# Side-chain swaps in a minibinder against an AraC/XylS-type protein

The target was an HTH araC/xylS-type domain-containing protein from Actinomycetes.

Target sequence: MRKANPSPRTLARRFADQLGASPGRWLLQQRVLAARTLLEETELSVETIAIRVGLSSAANLRRRFHAMVHTTPAAYRRSFGRSTGGTKSTS

Starting minibinder sequence: PSLKELLEMAKAVLEGEGPFDTVRSLRVLNQMKEIMIEKGASEEYIALMKFGISFIEKNGFGDPSKQKKLREALSILYENVESFLKELEAQ

Co-folded model of the target and the binder:
Amino acid sequence: MRKANPSPRTLARRFADQLGASPGRWLLQQRVLAARTLLEETELSVETIAIRVGLSSAANLRRRFHAMVHTTPAAYRRSFGRSTGGTKSTS
Amino acid sequence: PSLKELLEMAKAVLEGEGPFDTVRSLRVLNQMKEIMIEKGASEEYIALMKFGISFIEKNGFGDPSKQKKLREALSILYENVESFLKELEAQ
């Protein structure tokens, strides 16, 4: 018997098609949340964060991050990054 | 027990007749997920396990009309584990 070994991405698509619930969208959300944590806790570049959380590029991360968090990674870091101590001063 | 042994036992139970055993299924899936993490499975493998466990938790109690969907979800999750095992053995 010879069958292709299905990837997790293929199986996630089947899950969505058969069961009406999207593992792929859920995974993207988890990657954006991981990126948010790294923006808060590290000084890693957006480019490095994108690769580390499994997104294809900084451009992809910026698009996904904006869609979910409603601001840019850079602006988010300025407001919530480690150097602010997690407490906002205005500006 | 080994991941391969767990998968073989789990597939045999799925192929049997009788009502879907949500509690047992969740316990076995979580055991498999933890072993996959220990053995270095990529984020995509683990994300599908986590999402599928959540799906079964939400749908697996109190509604007998969902048994077919629960069995379909379980089948996909076992394929995910099997795909990881084949990748590991090909190393």

Every structure and effect described here came from computational prediction, not from measurement.

## Mutant 1: Ala47Gly/Leu48Ala

With Ala47Gly/Leu48Ala in the binder's third helix, the modelled interface deteriorated sharply. In the starting design, Ala47 lay against target Leu27, and Leu48 against target Leu11, Ala12 and Pro23. The mutant could not be placed reliably on the target. Both swaps removed nonpolar surface, and glycine also tends to loosen helices, but their effects could not be separated. The starting design remained the current lead.

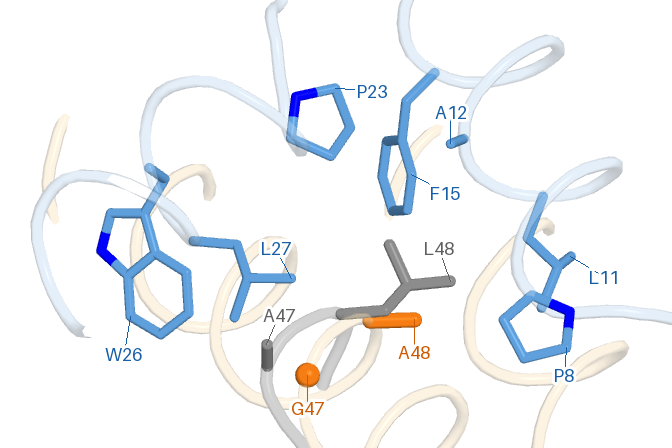
Ala47Gly/Leu48Ala, with old side chains in gray, new ones in orange and target residues, including Leu11, Ala12, Pro23 and Leu27, in blue. Here and below, any dashes link polar atoms that lie close in one sampled model; the description keeps to bonds found in a majority of the models.

## Mutant 2: Ala73Met

Ala73Met, in the binder's fourth helix, was expected to give a much weaker binder and was dropped. The alanine methyl group had rested on target Phe15, whereas the mutant had no dependable binding arrangement. There was probably too little room beside the ring for a long side chain.

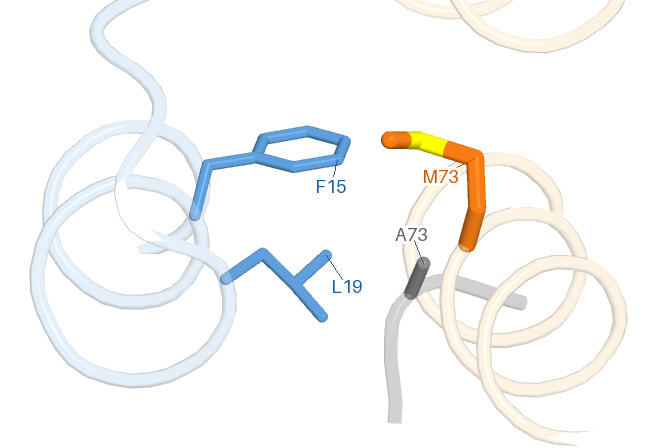
Ala73Met beside target Phe15 and Leu19.

## Mutant 3: Glu72Ile

The modelled interaction got stronger with Glu72Ile. On the fourth helix, glutamate had only grazed target Gln18 and Leu19, while isoleucine settled against both. A branched hydrocarbon plausibly covered the leucine and the nonpolar stem of the glutamine better than a charged group could. This mutant became the current lead.

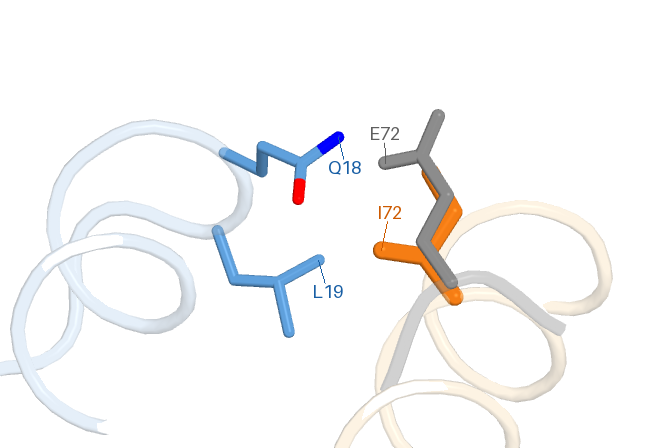
Glu72Ile with target Gln18 and Leu19.

## Mutant 4: Leu48Glu/Lys69Gln

Leu48Glu/Lys69Gln was predicted to destabilize the complex severely, and neither swap was kept. In the current lead, Leu48 met target Leu11, Ala12 and Pro23, and Lys69 on the fourth helix leaned on target Leu19. The mutant's placement was too uncertain to assign contacts. Burying a carboxylate among nonpolar residues was the likelier problem, although Lys69Gln may have contributed.

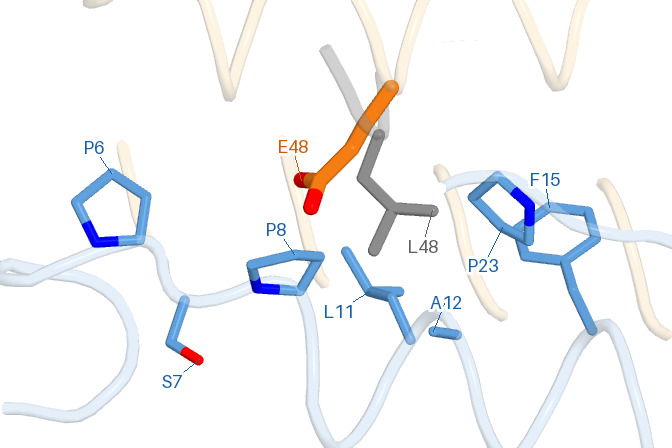
Leu48Glu among target residues including Pro8, Leu11, Ala12, Phe15 and Pro23.

## Mutant 5: Ser54Asp

Ser54Asp left the modelled interaction about as strong as before. This third-helix serine had no consistent target partner in the current lead, and aspartate merely brushed target Trp26. So light a contact presumably offered little and left the charge exposed to water. Serine stayed.

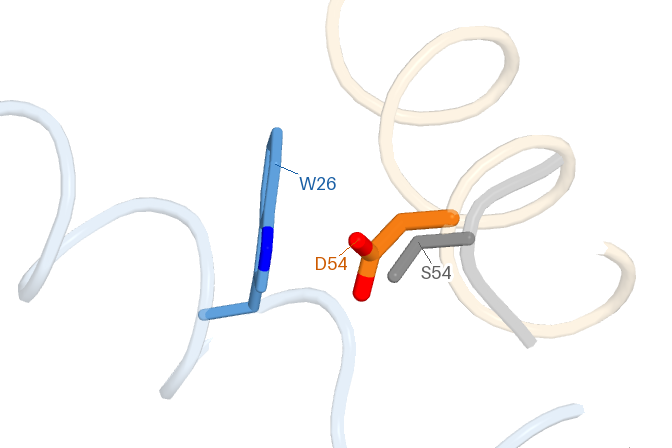
Ser54Asp next to target Trp26.

## Mutant 6: Asn80Ser

Asn80Ser was expected neither to help nor to hurt, and it was not adopted. Asparagine on the fourth helix had lain against target Leu11, which the shorter serine hardly reached. Elsewhere, binder Glu43 picked up contact with target Leu27, and binder Ala47 with target Trp26. Either these gains offset the loss, or the polar asparagine had added little against a leucine.

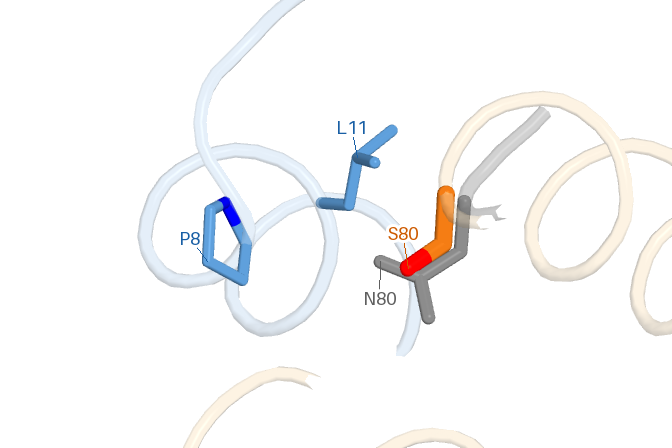
Asn80Ser near target Pro8 and Leu11.

## Mutant 7: Phe51Tyr

The Phe51Tyr mutant was expected to be a weaker binder than the current lead. From the third helix, Phe51 nestled among target Phe15, Ala21, Ser22, Pro23 and Trp26. Tyrosine kept most of that packing and hydrogen-bonded to the backbone of target Ser22, but binder Phe55 lost touch with target Ala21. The new bond apparently did not repay the cost of accommodating a hydroxyl and stripping it of water, and phenylalanine was retained.

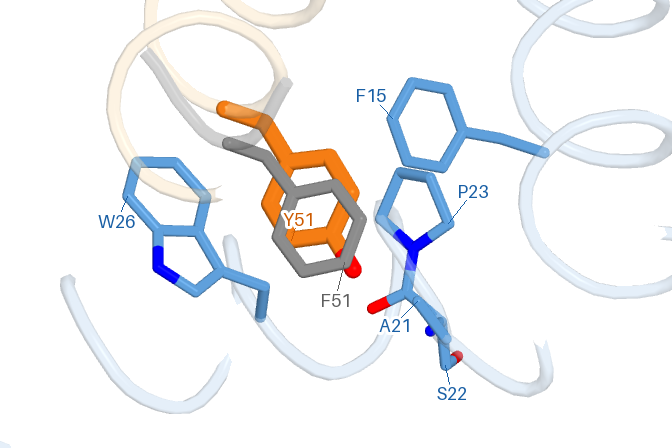
Phe51Tyr with target Phe15, Ala21, Ser22, Pro23 and Trp26.

## Mutant 8: Phe51Trp

Phe51Trp made the modelled interaction far weaker and was discarded. No trustworthy complex emerged, so the contacts of tryptophan were unknown. Taken with the tyrosine result, this suggested that the pocket around target Phe15, Pro23 and Trp26 fitted a plain phenyl ring with little space to spare.

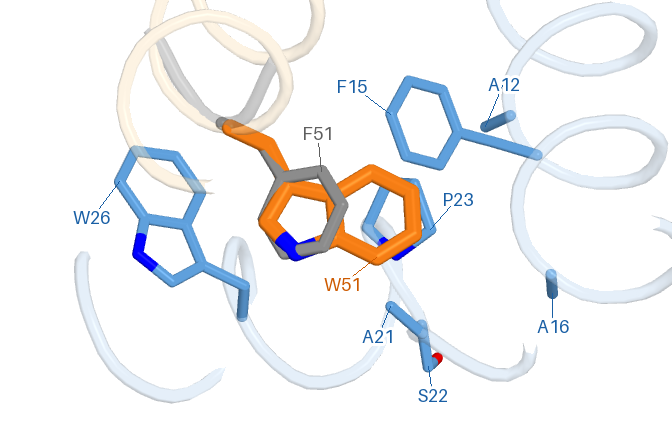
Phe51Trp superimposed on the pose of the current lead, with target residues including Phe15, Ala21, Pro23 and Trp26.

## Mutant 9: Ala47Glu

The predicted stability of the complex hardly changed with Ala47Glu. Like alanine, glutamate contacted target Leu27, and it added a salt bridge to target Arg31. However, binder Glu43 lost its own bridge to that arginine, and binder Leu48 came away from target Pro23. One ion pair had in effect replaced another, which may explain the lack of gain. The current lead was unchanged.

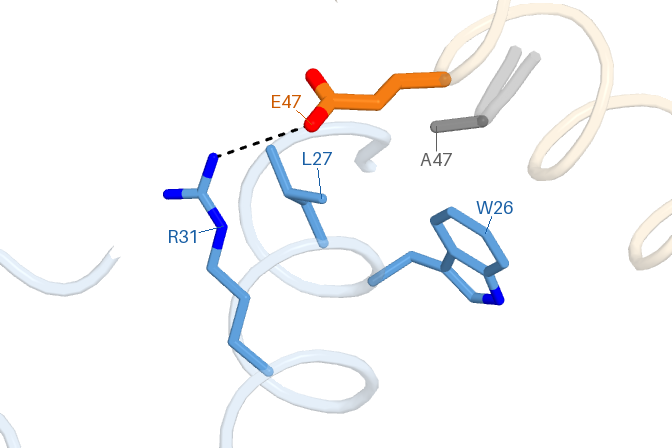
Ala47Glu alongside target Trp26, Leu27 and Arg31.

## Mutant 10: Leu48Phe/Asn80Leu

The modelled interface improved with Leu48Phe/Asn80Leu. Phe48 retained the contacts of leucine with target Leu11, Ala12 and Pro23 and also reached Pro8 and Phe15. Leu80 covered target Pro8 as well as Leu11, the former partner of asparagine. Meanwhile, binder Glu44 lost its salt bridge to target Arg9, binder Leu77 its contact with target Phe15, and binder Ser83 its hydrogen bond to target Asn5.

Fuller burial of the nonpolar patch seemed to outweigh those losses, though neither swap could be credited alone. Both joined Glu72Ile in the current lead.

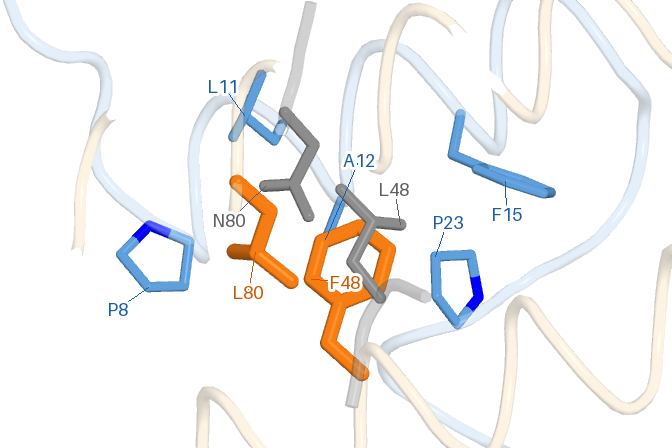
Leu48Phe/Asn80Leu with target Pro8, Leu11, Ala12, Phe15 and Pro23.

## Mutant 11: Glu44Tyr

The Glu44Tyr mutant was expected to bind about as well as the current lead. This third-helix glutamate, by now without its salt bridge, rested on target Pro8, and tyrosine did the same. The ring found no further partner, so there was apparently little to win or lose. The swap was left out.

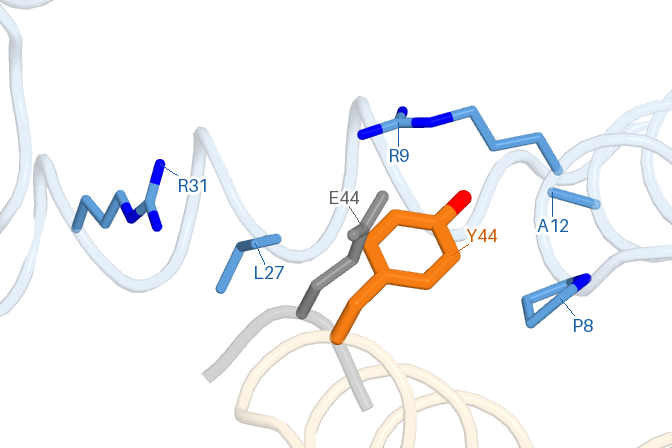
Glu44Tyr shown with target Pro8, Arg9, Ala12, Leu27 and Arg31.

## Mutant 12: Ala47Ile

Ala47Ile was predicted to stabilize the complex greatly. Where alanine had reached only target Leu27, isoleucine lay against both Trp26 and Leu27. It probably filled space that a methyl group left open, and the neutral result with glutamate suggested that the added bulk had to be nonpolar. Ala47Ile was carried forward in the current lead.

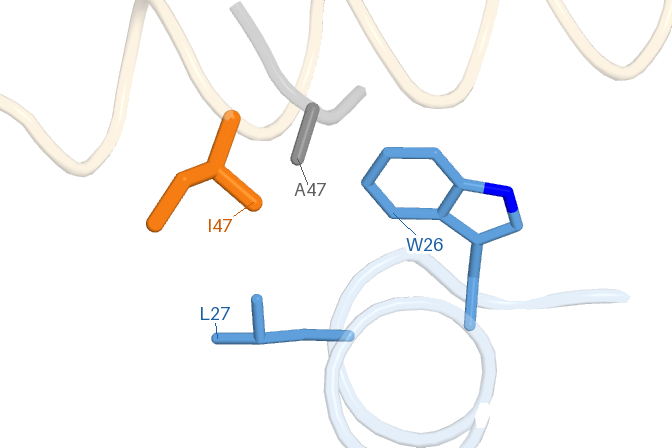
Ala47Ile beside target Trp26 and Leu27.

## Mutant 13: Ala73Val/Glu79Pro

Ala73Val/Glu79Pro, both in the fourth helix, was expected to hurt badly and was rejected. Val73 touched target Leu19 in addition to Phe15. Glu79 had lain along target Leu11 and formed a salt bridge with Arg14, whereas proline only skimmed target Pro6 and Arg14.

The changes spread across the interface. Binder Phe55 lost target Phe15 and Leu19, and binder Phe51 lost target Ser22. Binder Tyr45 gained contact with target Leu11 and a hydrogen bond to the Pro6 backbone, while binder Leu77 regained target Phe15. Crowding by valine, the missing salt bridge and helix distortion by proline were all plausible causes.

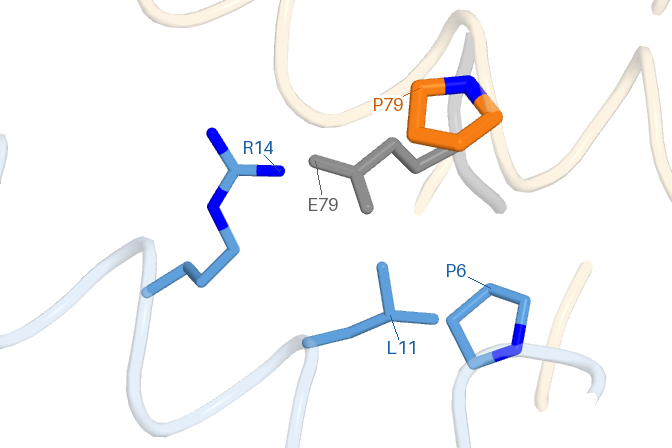
Glu79Pro with target Pro6, Leu11 and Arg14.

## Mutant 14: Ile47Trp

With Ile47Trp, the modelled interaction got much weaker. Tryptophan kept the contacts with target Trp26 and Leu27 and extended to Gln30, but a hydrogen bond from binder Ser54 to target Trp26, present in the current lead, disappeared. The bulky indole may have disturbed the fit around Trp26 even as it touched more of the target. Isoleucine stayed.

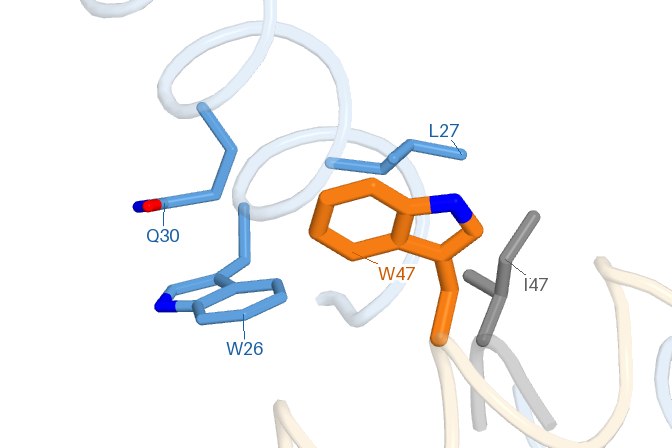
Ile47Trp near target Trp26, Leu27 and Gln30.

## Mutant 15: Ala73Met

Ala73Met, this time made in the updated current lead, was again predicted to destabilize the complex strongly and was set aside. Methionine kept the contact of alanine with target Phe15 and added Leu19, while binder Phe55 lost target Phe15, Leu19 and Ala21. The longer side chain seemed to displace its aromatic neighbor. Phe55 had also lost contacts in the mutant containing Val73, consistent with a tight space here.

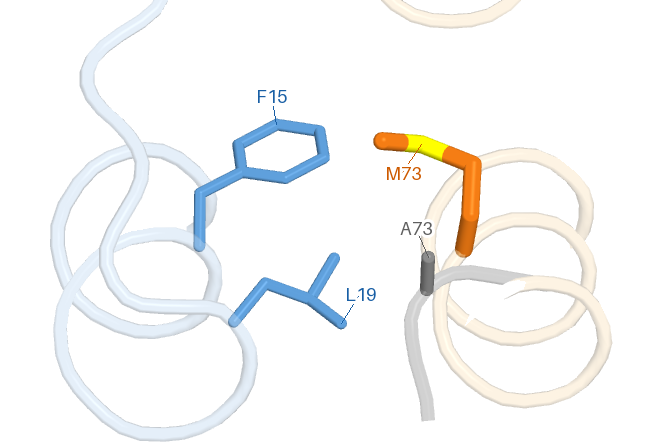
Ala73Met with target Phe15 and Leu19.

## Mutant 16: Phe55Tyr

The modelled interface deteriorated with Phe55Tyr in the third helix, so the current lead stood. Both rings lay against target Phe15, Leu19 and Ala21, and the contacts therefore did not explain the result. One possibility was the cost of placing a hydroxyl in nonpolar surroundings.

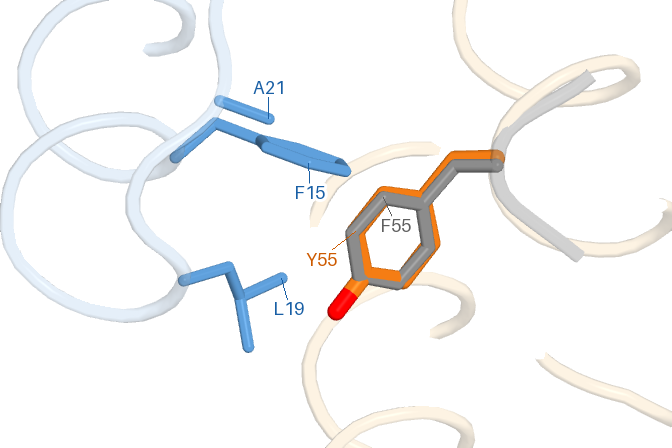
Phe55Tyr among target Phe15, Leu19 and Ala21.

## Mutant 17: Lys50Arg

Lys50Arg made no appreciable difference to the modelled interaction. At this third-helix position, lysine and arginine both leaned on target Trp26. Each offers a long stem and a positive tip, which probably made them interchangeable against the ring. Lysine was kept.

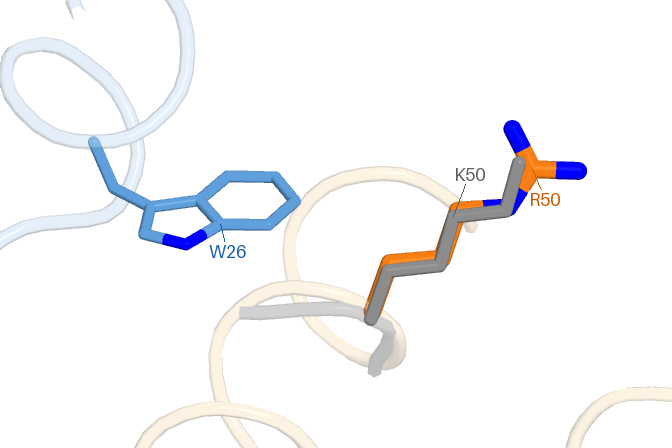
Lys50Arg next to target Trp26.

## The final design: Ala47Ile/Leu48Phe/Glu72Ile/Asn80Leu

The best design overall was mutant 12, which carried Ala47Ile/Leu48Phe/Glu72Ile/Asn80Leu. It was expected to be a much stronger binder than the starting design, and its interface was predicted with confidence.

Final sequence: PSLKELLEMAKAVLEGEGPFDTVRSLRVLNQMKEIMIEKGASEEYIIFMKFGISFIEKNGFGDPSKQKKLRIALSILYELVESFLKELEAQ

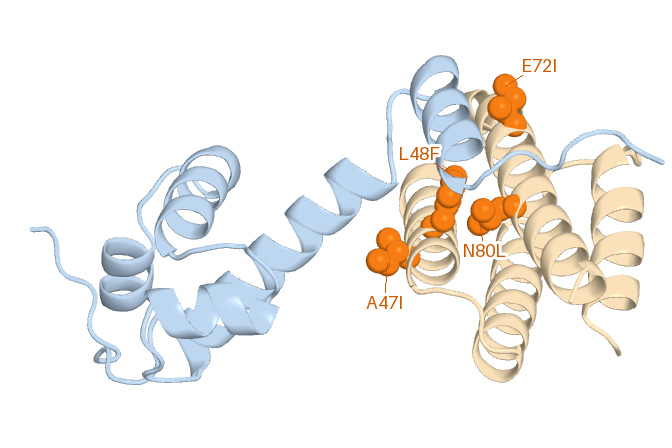
The whole final complex, with the target in pale blue, the binder in pale orange and the side chains of Ala47Ile/Leu48Phe/Glu72Ile/Asn80Leu as orange spheres.

## What this target wanted from a binder

The predictions favored a closely fitted nonpolar face on the binder's third and fourth helices. At its center, binder Phe48, Phe51, Phe55, Ala73 and Ile76 surrounded target Phe15. Positions 51 and 55 did best with phenylalanine, and position 73 with the small alanine. Around this core, isoleucine was favored at 47, against target Trp26 and Leu27, and at 72, against target Gln18 and Leu19. Binder Phe48 and Leu80 were favored as a pair over target Pro8 and Leu11.

The final model also held polar links from binder Glu79 to target Arg14, binder Ser54 to target Trp26, and binder Ser83 to the backbone of target Pro6, although their separate worth was not established. The swaps tried at binder positions 44, 50 and 54 changed little.

The predictions disfavored excess bulk, as with tryptophan at 47 or 51 and methionine at 73, and ring hydroxyls at 51 or 55. Paired swaps also counseled against glycine at 47, a small or charged residue at 48, and proline at 79. Overall, the predicted gains came with nonpolar side chains sized to the available space, while a new hydrogen bond or salt bridge did not by itself bring improvement.